# Design review: a helical minibinder against adenosylmethionine decarboxylase

The binder covered a mostly helical surface of adenosylmethionine decarboxylase, an enzyme of polyamine biosynthesis. Phenylalanines, alanines and a threonine gave this surface a largely nonpolar middle, bordered by positively charged lysine and arginine side chains. The starting design, an 85-residue minibinder, lay across it with its second and third helices.

Target sequence: MDDRGYHTIWDITGASSKLLSNDSKLHRFFLTALQASGFNIISDMIHKFSSGGEGVTGIFLLSESHLSYHTYPEREYISIDVYTCGKNNDLINDRILGFFGADVQVNKRTLLRGSAIADRLGGEHAVAR

Starting binder sequence: QVDFEEIIEYFEDDPDKAAEIIQEFAKEVGGKNKEAADAVFALYAYLDSDNEGTRKLAQSALERLKASNPEYAPAAEKLLRLVSQ

Predicted structure:
Amino acid sequence: MDDRGYHTIWDITGASSKLLSNDSKLHRFFLTALQASGFNIISDMIHKFSSGGEGVTGIFLLSESHLSYHTYPEREYISIDVYTCGKNNDLINDRILGFFGADVQVNKRTLLRGSAIADRLGGEHAVAR
Amino acid sequence: QVDFEEIIEYFEDDPDKAAEIIQEFAKEVGGKNKEAADAVFALYAYLDSDNEGTRKLAQSALERLKASNPEYAPAAEKLLRLVSQ
């Protein structure tokens, strides 16, 4: 009965617009990084938008939870969510950092999730249940 | 079986095939051998985008693999020569 999770939130700016609009290259990178990190991928979806800067959204459903990303090539920006239940996500996060390299600006935060964590934070109750 | 030798076979002559083999090998080593998984991923990144950053990443991962895994050391050395160009 361990519902603990690691939720890492990435904001990366200064990434190549050419890379961020390349849906096949991005998706293969995340696929390979997840596989090399020992995750079991249940399914995945990818979509490239025709409006704006040709942004890409992708998501992987994992046995261990999920990874998703959204790119904004016109802003040289990508957001990435890595949520792993009961499994440390240091390996996948190290691979993400290594892939984008030293020339980007990175903001990375890891939140601990789980019922015991939620109890300590004292959340709000829903108005209707 | 060691799949690094299969990667070496295609690395220069058929990079797309090498990348396919790398993706399959990533499943085999991921979660089981950190240094092998690091090397596999770094080689994928290098084949995908050959630049100074991905080259250094691959070199570093291969040096660690060579140092920590005698069974892979000969293949790691061959790959180090290939990415040093």

All structures and binding effects described here were computed, and none was measured. Each variant was made from, and compared with, the baseline, meaning the best design up to that point.

## Variant 1: F41W and Y44H

Both substitutions fell in binder helix 3, where Phe41 rested against the target's Phe29, Thr32, Ala33 and Arg95, and Tyr44 against its Arg28 and Thr32. Under this pair, predicted affinity went down. No reliable binding arrangement emerged. Tryptophan may have been too bulky, or histidine too polar, but their effects could not be separated.

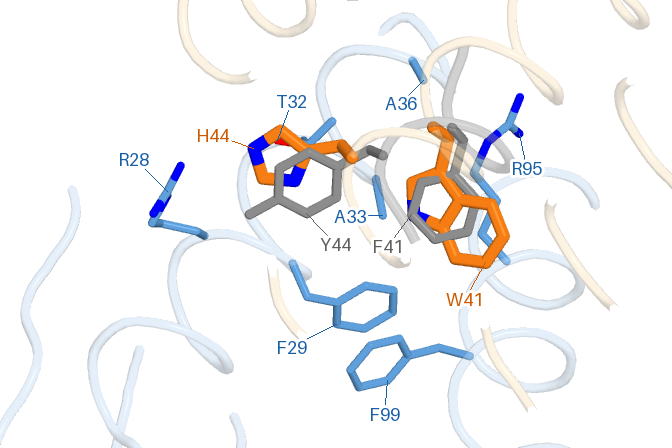
F41W and Y44H, with old side chains in gray, new ones in orange and target residues, including Phe29, Thr32 and Arg95, in blue. Throughout, dashed lines are the polar contacts of just the one model drawn; the text counts only contacts that most of the models share.

## Variant 2: G30T and F41Q

The binder's Gly30, in a loop, grazed target Gln35, Ala36 and Gly38, while its Phe41 covered the middle of the site. The mutant carrying G30T and F41Q was classed as affinity-reducing in the prediction. Its placement on the target was uncertain. A polar amide was probably a poor replacement for the phenyl ring, although threonine could also have strained the loop.

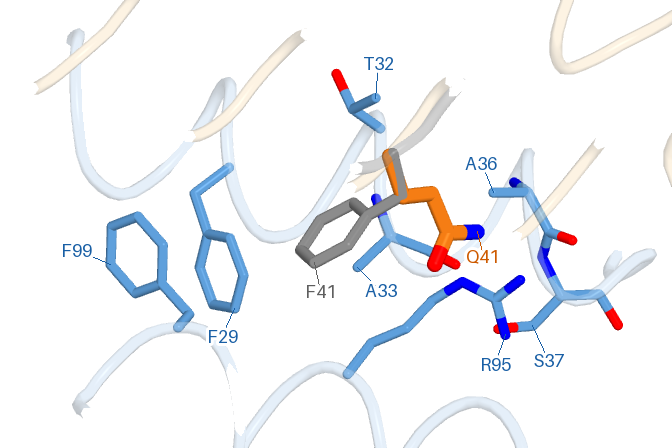
F41Q, laid onto the earlier design's pose, among target residues including Phe29, Thr32, Ala33 and Arg95.

## Variant 3: E20D

Glu20, in binder helix 2, made only glancing contact with target Arg28. With E20D, predicted binding moved upward, and the variant became the baseline. Asp20 formed a salt bridge with that arginine, and binder Tyr44 gained contact with target Phe29. Since the charge was unchanged, the shorter, less flexible side chain probably positioned its carboxylate better.

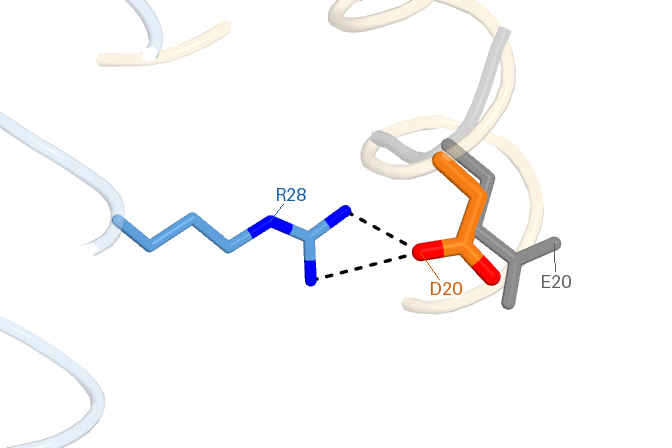
E20D beside target Arg28.

## Variant 4: D20M and K27S

In binder helix 2, Asp20 paired with target Arg28 and Lys27 lay against target Gln35. Carrying D20M and K27S, the binder was expected to attach far less firmly. It could not be placed with confidence. Methionine cannot form a salt bridge, which offered a plausible cause, though shortening the lysine may have contributed.

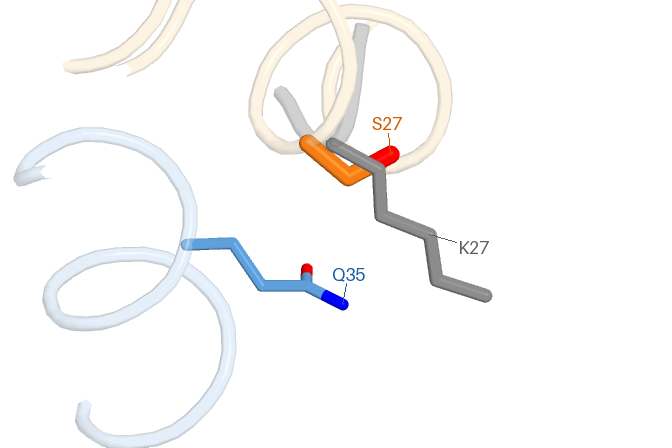
K27S beside target Gln35.

## Variant 5: F41W and Y44H

These helix 3 substitutions were now made in the Asp20 background, where binder Phe41 had its original partners and Tyr44 touched target Arg28, Phe29 and Thr32. Judged against the baseline, the variant's modelled hold was much looser. Again there was no dependable model of the complex, suggesting that Asp20 could not compensate for disturbing the aromatic pair.

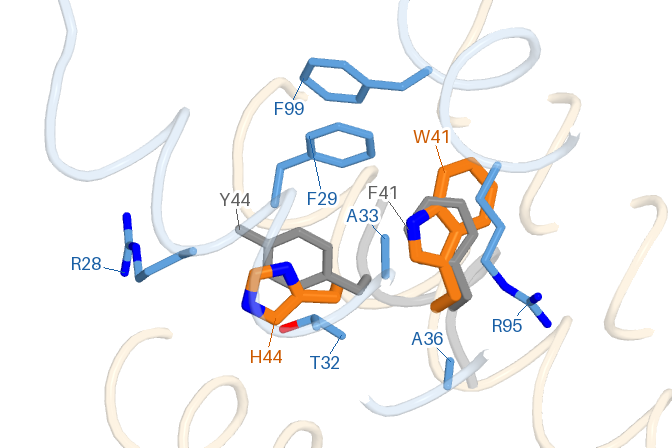
F41W and Y44H among target residues including Arg28, Phe29, Thr32 and Arg95.

## Variant 6: Q23A and D38N

Gln23, in binder helix 2, hydrogen-bonded to target Arg28 and touched target Leu31. Asp38, in helix 3, formed a salt bridge with target Arg95. Under Q23A and D38N, computed affinity fell sharply. The bound geometry was unresolved. Each substitution removed a group suited to an arginine, an amide in one case and a negative charge in the other, so either could have been responsible.

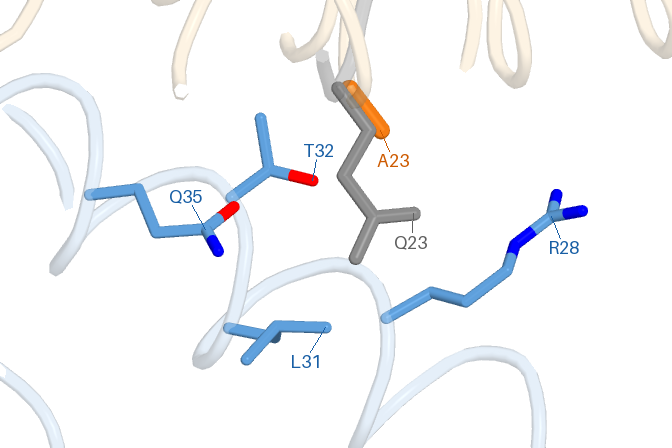
Q23A with target Arg28, Leu31, Thr32 and Gln35.

## Variant 7: I7V and L57Y

Neither Ile7 in binder helix 1 nor Leu57 in helix 4 touched the target consistently. The prediction classed the mutant carrying I7V and L57Y as strongly affinity-enhancing, and both substitutions were carried forward.

Tyr57 reached target Gly98, while Val7 still had no regular partner on the target. Binder Gln23 gained packing against target Thr32, and binder Tyr44 lost its contact with target Phe29. Glycine leaves a helix backbone exposed, so the tyrosine ring may have found a flat place to rest. An effect of Val7 on the binder's own fold could not be excluded.

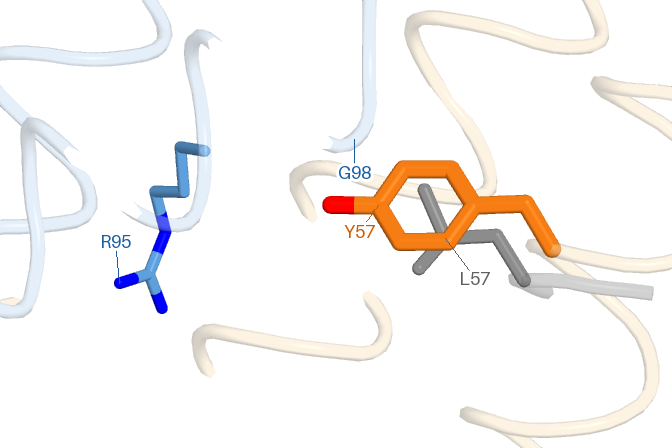
L57Y with target Arg95 and Gly98.

## Variant 8: A26L and D38L

Ala26, in binder helix 2, sat against target Gln35 and Ala36, and binder Asp38 paired with target Arg95. With leucine at both positions, predicted binding moved steeply downward. No trustworthy arrangement was found. Crowding at position 26 and loss of charge at position 38 were both plausible causes.

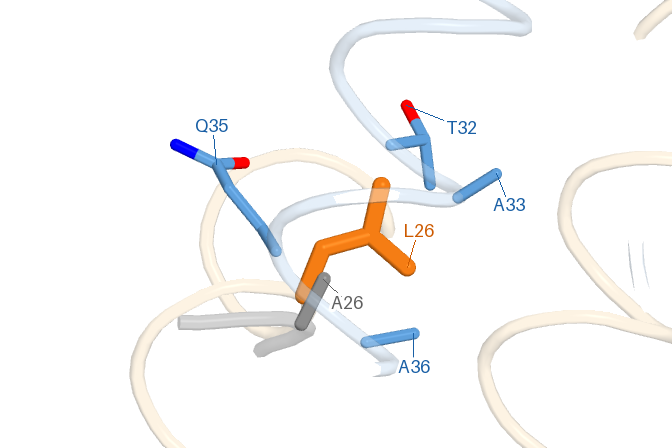
A26L, laid onto the earlier design's pose, with target Thr32, Ala33, Gln35 and Ala36.

## Variant 9: D38K

This substitution reversed the charge of binder Asp38, the partner of target Arg95. Carrying D38K, the binder was predicted to attach less firmly. Lys38 formed a salt bridge with target Asp94 instead. New hydrogen bonds also linked binder Tyr57 to that aspartate and, through backbone, binder Asp48 to target Lys25. These gains apparently did not repay the loss of the original pairing, perhaps because a positive charge now sat near the arginine.

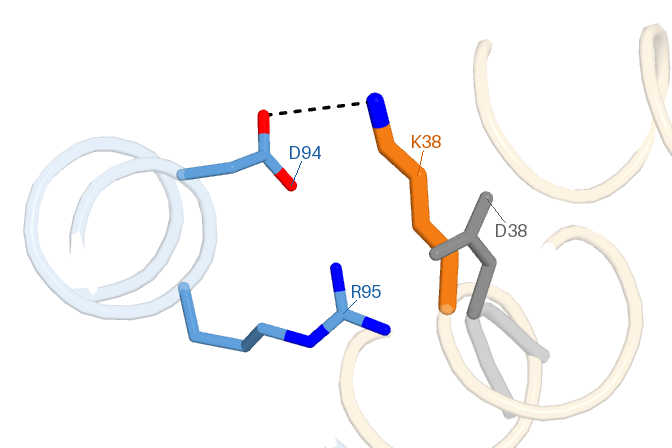
D38K with target Asp94 and Arg95.

## Variant 10: Y44F

Y44F removed the hydroxyl from binder Tyr44, which lay against target Arg28 and Thr32. Compared with the baseline, the variant's predicted hold was firmer, and the substitution was kept. Phe44 touched the same residues, so the contacts did not explain the gain. One possibility was that the hydroxyl had been partly shielded from water without a good hydrogen bond in return.

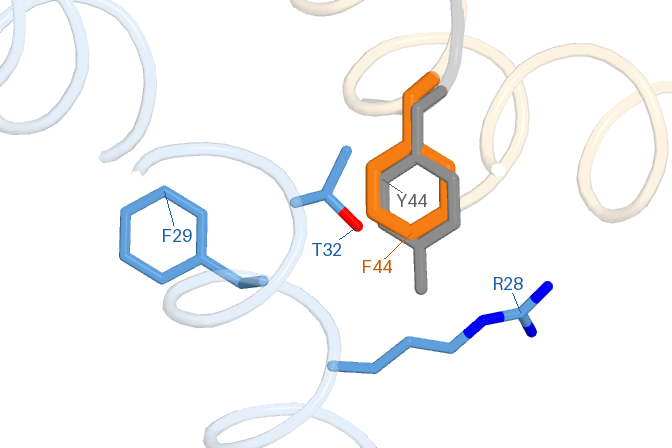
Y44F with target Arg28, Phe29 and Thr32.

## Variant 11: A19Q and A45L

Ala19, in binder helix 2, only brushed target Arg28, and Ala45, in helix 3, touched target Phe99. Under A19Q and A45L, modelled affinity went up, and both joined the baseline.

Gln19 lay along target Arg28 and hydrogen-bonded to it, while Leu45 contacted target Phe29 as well as Phe99. Binder Asp48 lost its packing against target Lys25 but kept the salt bridge. Both larger side chains seemed to fill space that alanine had left open, though this variant could not apportion the credit.

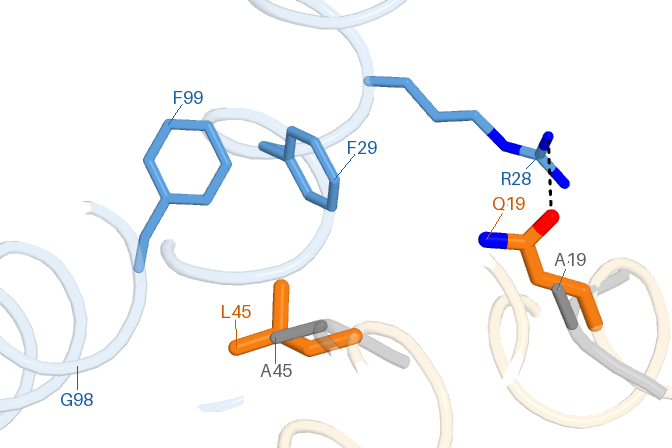
A45L and A19Q with target Arg28, Phe29, Gly98 and Phe99.

## Variant 12: K34E and D48F

Toward opposite ends of binder helix 3, Lys34 leaned on target Leu91, and Asp48 paired with target Lys25 while touching target Phe29. The mutant carrying K34E and D48F was computed to be strongly affinity-reducing. It had no well-defined position on the target. Either the charge reversal or the exchange of an acid for a bulky ring could have caused the loss.

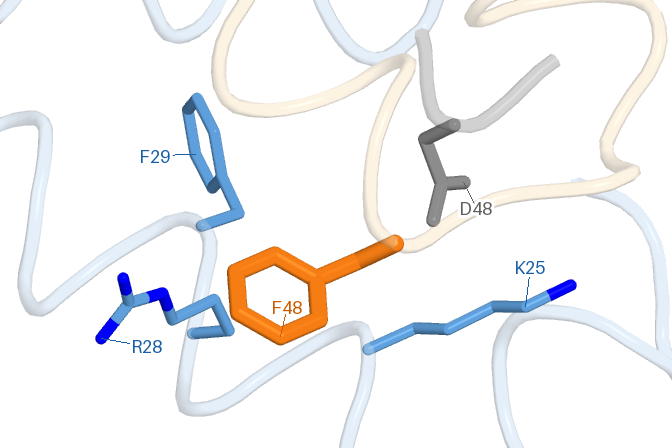
D48F with target Lys25, Arg28 and Phe29.

## Variant 13: D48F

Here binder Asp48, with its contacts to target Lys25 and Phe29, was replaced alone. The direction of predicted binding was sharply downward. Phe48 lay against target Lys25 and Phe99, but the salt bridge was gone. Binder Lys34 also parted from target Leu91, and binder Tyr57 from target Gly98. Nonpolar contact apparently could not replace the charge pair, and D48F alone could have accounted for the preceding result.

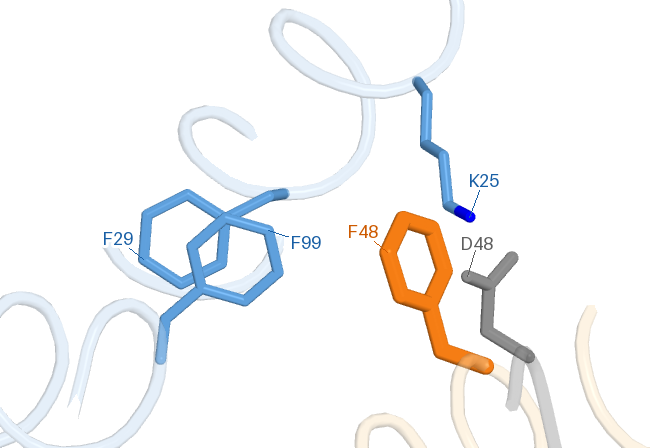
D48F with target Lys25, Phe29 and Phe99.

## Variant 14: Q19D

Binder Gln19 ran alongside target Arg28 and hydrogen-bonded to it. Carrying Q19D, the binder was expected to attach much less firmly.

Asp19 formed a salt bridge with that arginine, as did binder Asp48. However, binder Asp20 lost its own bridge, and binder Gln23 lost its hydrogen bonds to target Arg28 and Thr32. The added acid probably competed for the arginine and broke up a network worth more than the new pairings.

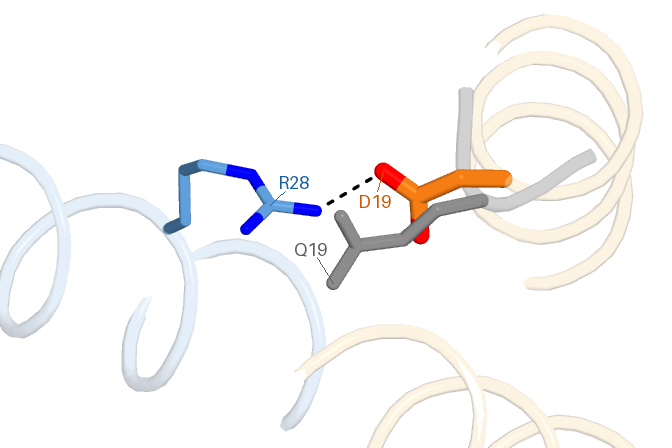
Q19D beside target Arg28.

## Variant 15: D38A

D38A removed the binder carboxylate that paired with target Arg95. Under this substitution, predicted affinity went down. Ala38 scarcely reached the arginine, and contacts were lost between binder Lys34 and target Leu91 and between binder Ala37 and target Ala36. Together with D38K, this suggested that the original salt bridge helped to anchor this end of helix 3.

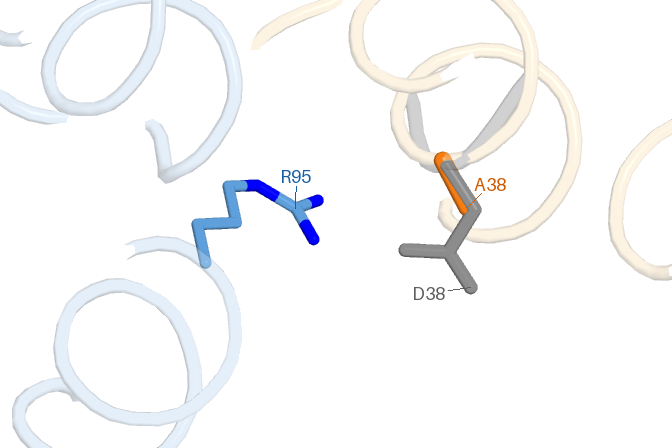
D38A beside target Arg95.

## Variant 16: K34E and S68A

Binder Lys34 rested on target Leu91, whereas Ser68, in helix 4, had no lasting target contact. The mutant carrying K34E and S68A was predicted to be roughly affinity-neutral, and the baseline stayed unchanged. Glu34 only skimmed target Leu91 and Arg95, Ala68 gained no partner, and binder Tyr57 lost contact with target Gly98. Unless the substitutions offset each other, neither the Leu91 nor the Gly98 contact seemed essential.

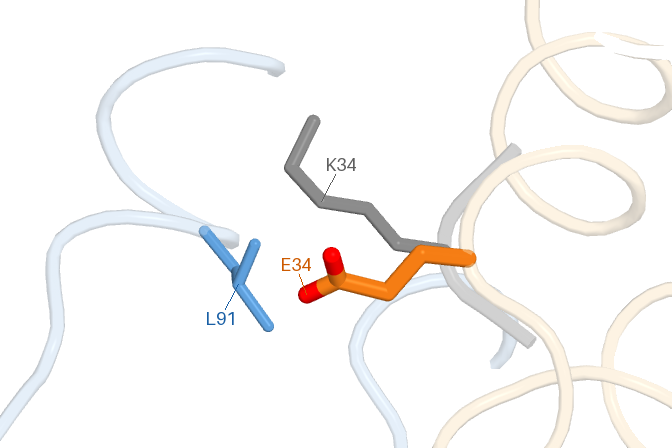
K34E beside target Leu91.

## Variant 17: L45A

L45A restored the starting residue where binder Leu45 touched target Phe29 and Phe99. Judged against the baseline, the computed hold was looser. Ala45 hardly reached Phe99, and binder Gln19 lost its hydrogen bond to target Arg28. New packing of binder Phe41 against target Phe99, and of binder Asp48 against target Lys25, did not make up the difference. This reversion isolated a contribution from leucine, probably through filling the space beside the target's rings.

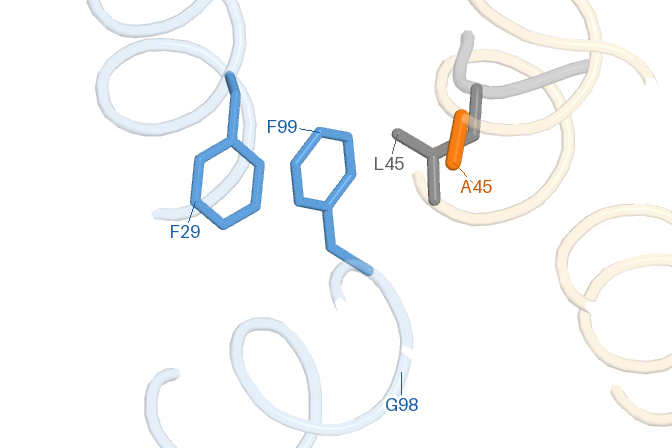
L45A with target Phe29, Gly98 and Phe99.

## Variant 18: A26L

Binder Ala26, which sat against target Gln35 and Ala36, was enlarged to leucine with no accompanying change. Predicted binding moved steeply downward. The complex could not be modelled with confidence. The helices probably approached too closely here to admit leucine, and this substitution alone could have explained the loss in variant 8.

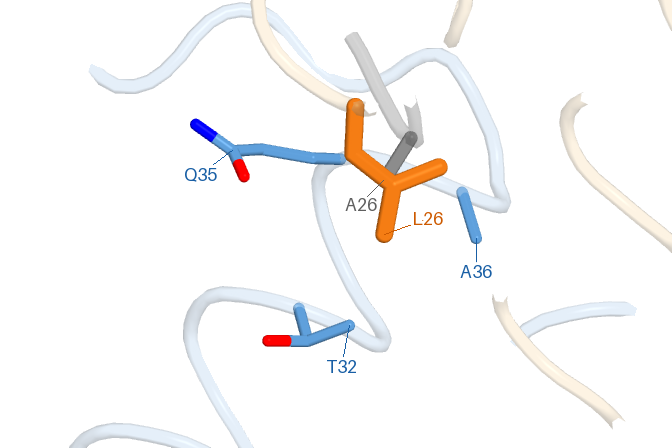
A26L with target Thr32, Gln35 and Ala36.

## The final design: I7V, A19Q, E20D, Y44F, A45L and L57Y

The best design was variant 11. Its predicted binding was far better than that of the starting design, and its interface was modelled with confidence.

Final binder sequence: QVDFEEVIEYFEDDPDKAQDIIQEFAKEVGGKNKEAADAVFALFLYLDSDNEGTRKYAQSALERLKASNPEYAPAAEKLLRLVSQ

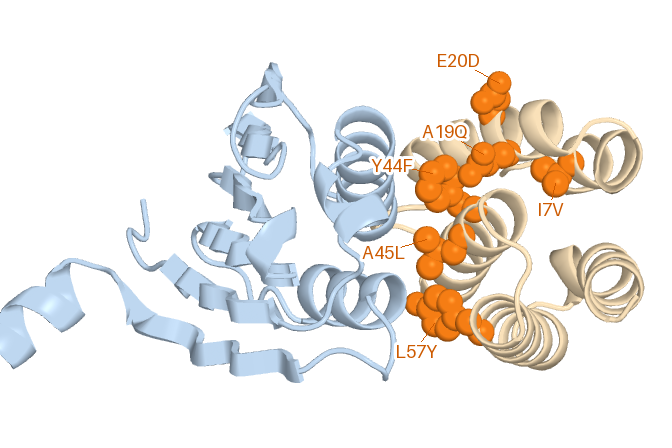
The whole final complex, with the target in pale blue, the binder in pale orange and side chains that differ from the start as orange spheres.

## What this target wanted from a binder

The predictions favored a nonpolar center on binder helix 3, with Phe41, Phe44 and Leu45 covering target Phe29, Thr32, Ala33 and Phe99. Phenylalanine was preferred to tyrosine at position 44, and leucine to alanine at 45. On helix 2, a small residue at 26 suited the close approach to target Gln35 and Ala36. Binder Tyr57 and Val7 brought a large predicted gain, but were tested only together.

Around that center, the predictions favored well-placed partners for the target's positive charges: binder Asp38 for target Arg95, binder Asp48 for target Lys25, and binder Asp20, supported by the neutral amides of Gln19 and Gln23, for target Arg28.

They disfavored leucine at binder position 26, removal or reversal of the charge at 38, a ring in place of the acid at 48, and an extra acid at 19. Variants with tryptophan or glutamine at 41 also fared worse, though always alongside another substitution. A new salt bridge was no guarantee of better predicted binding when it displaced an existing one.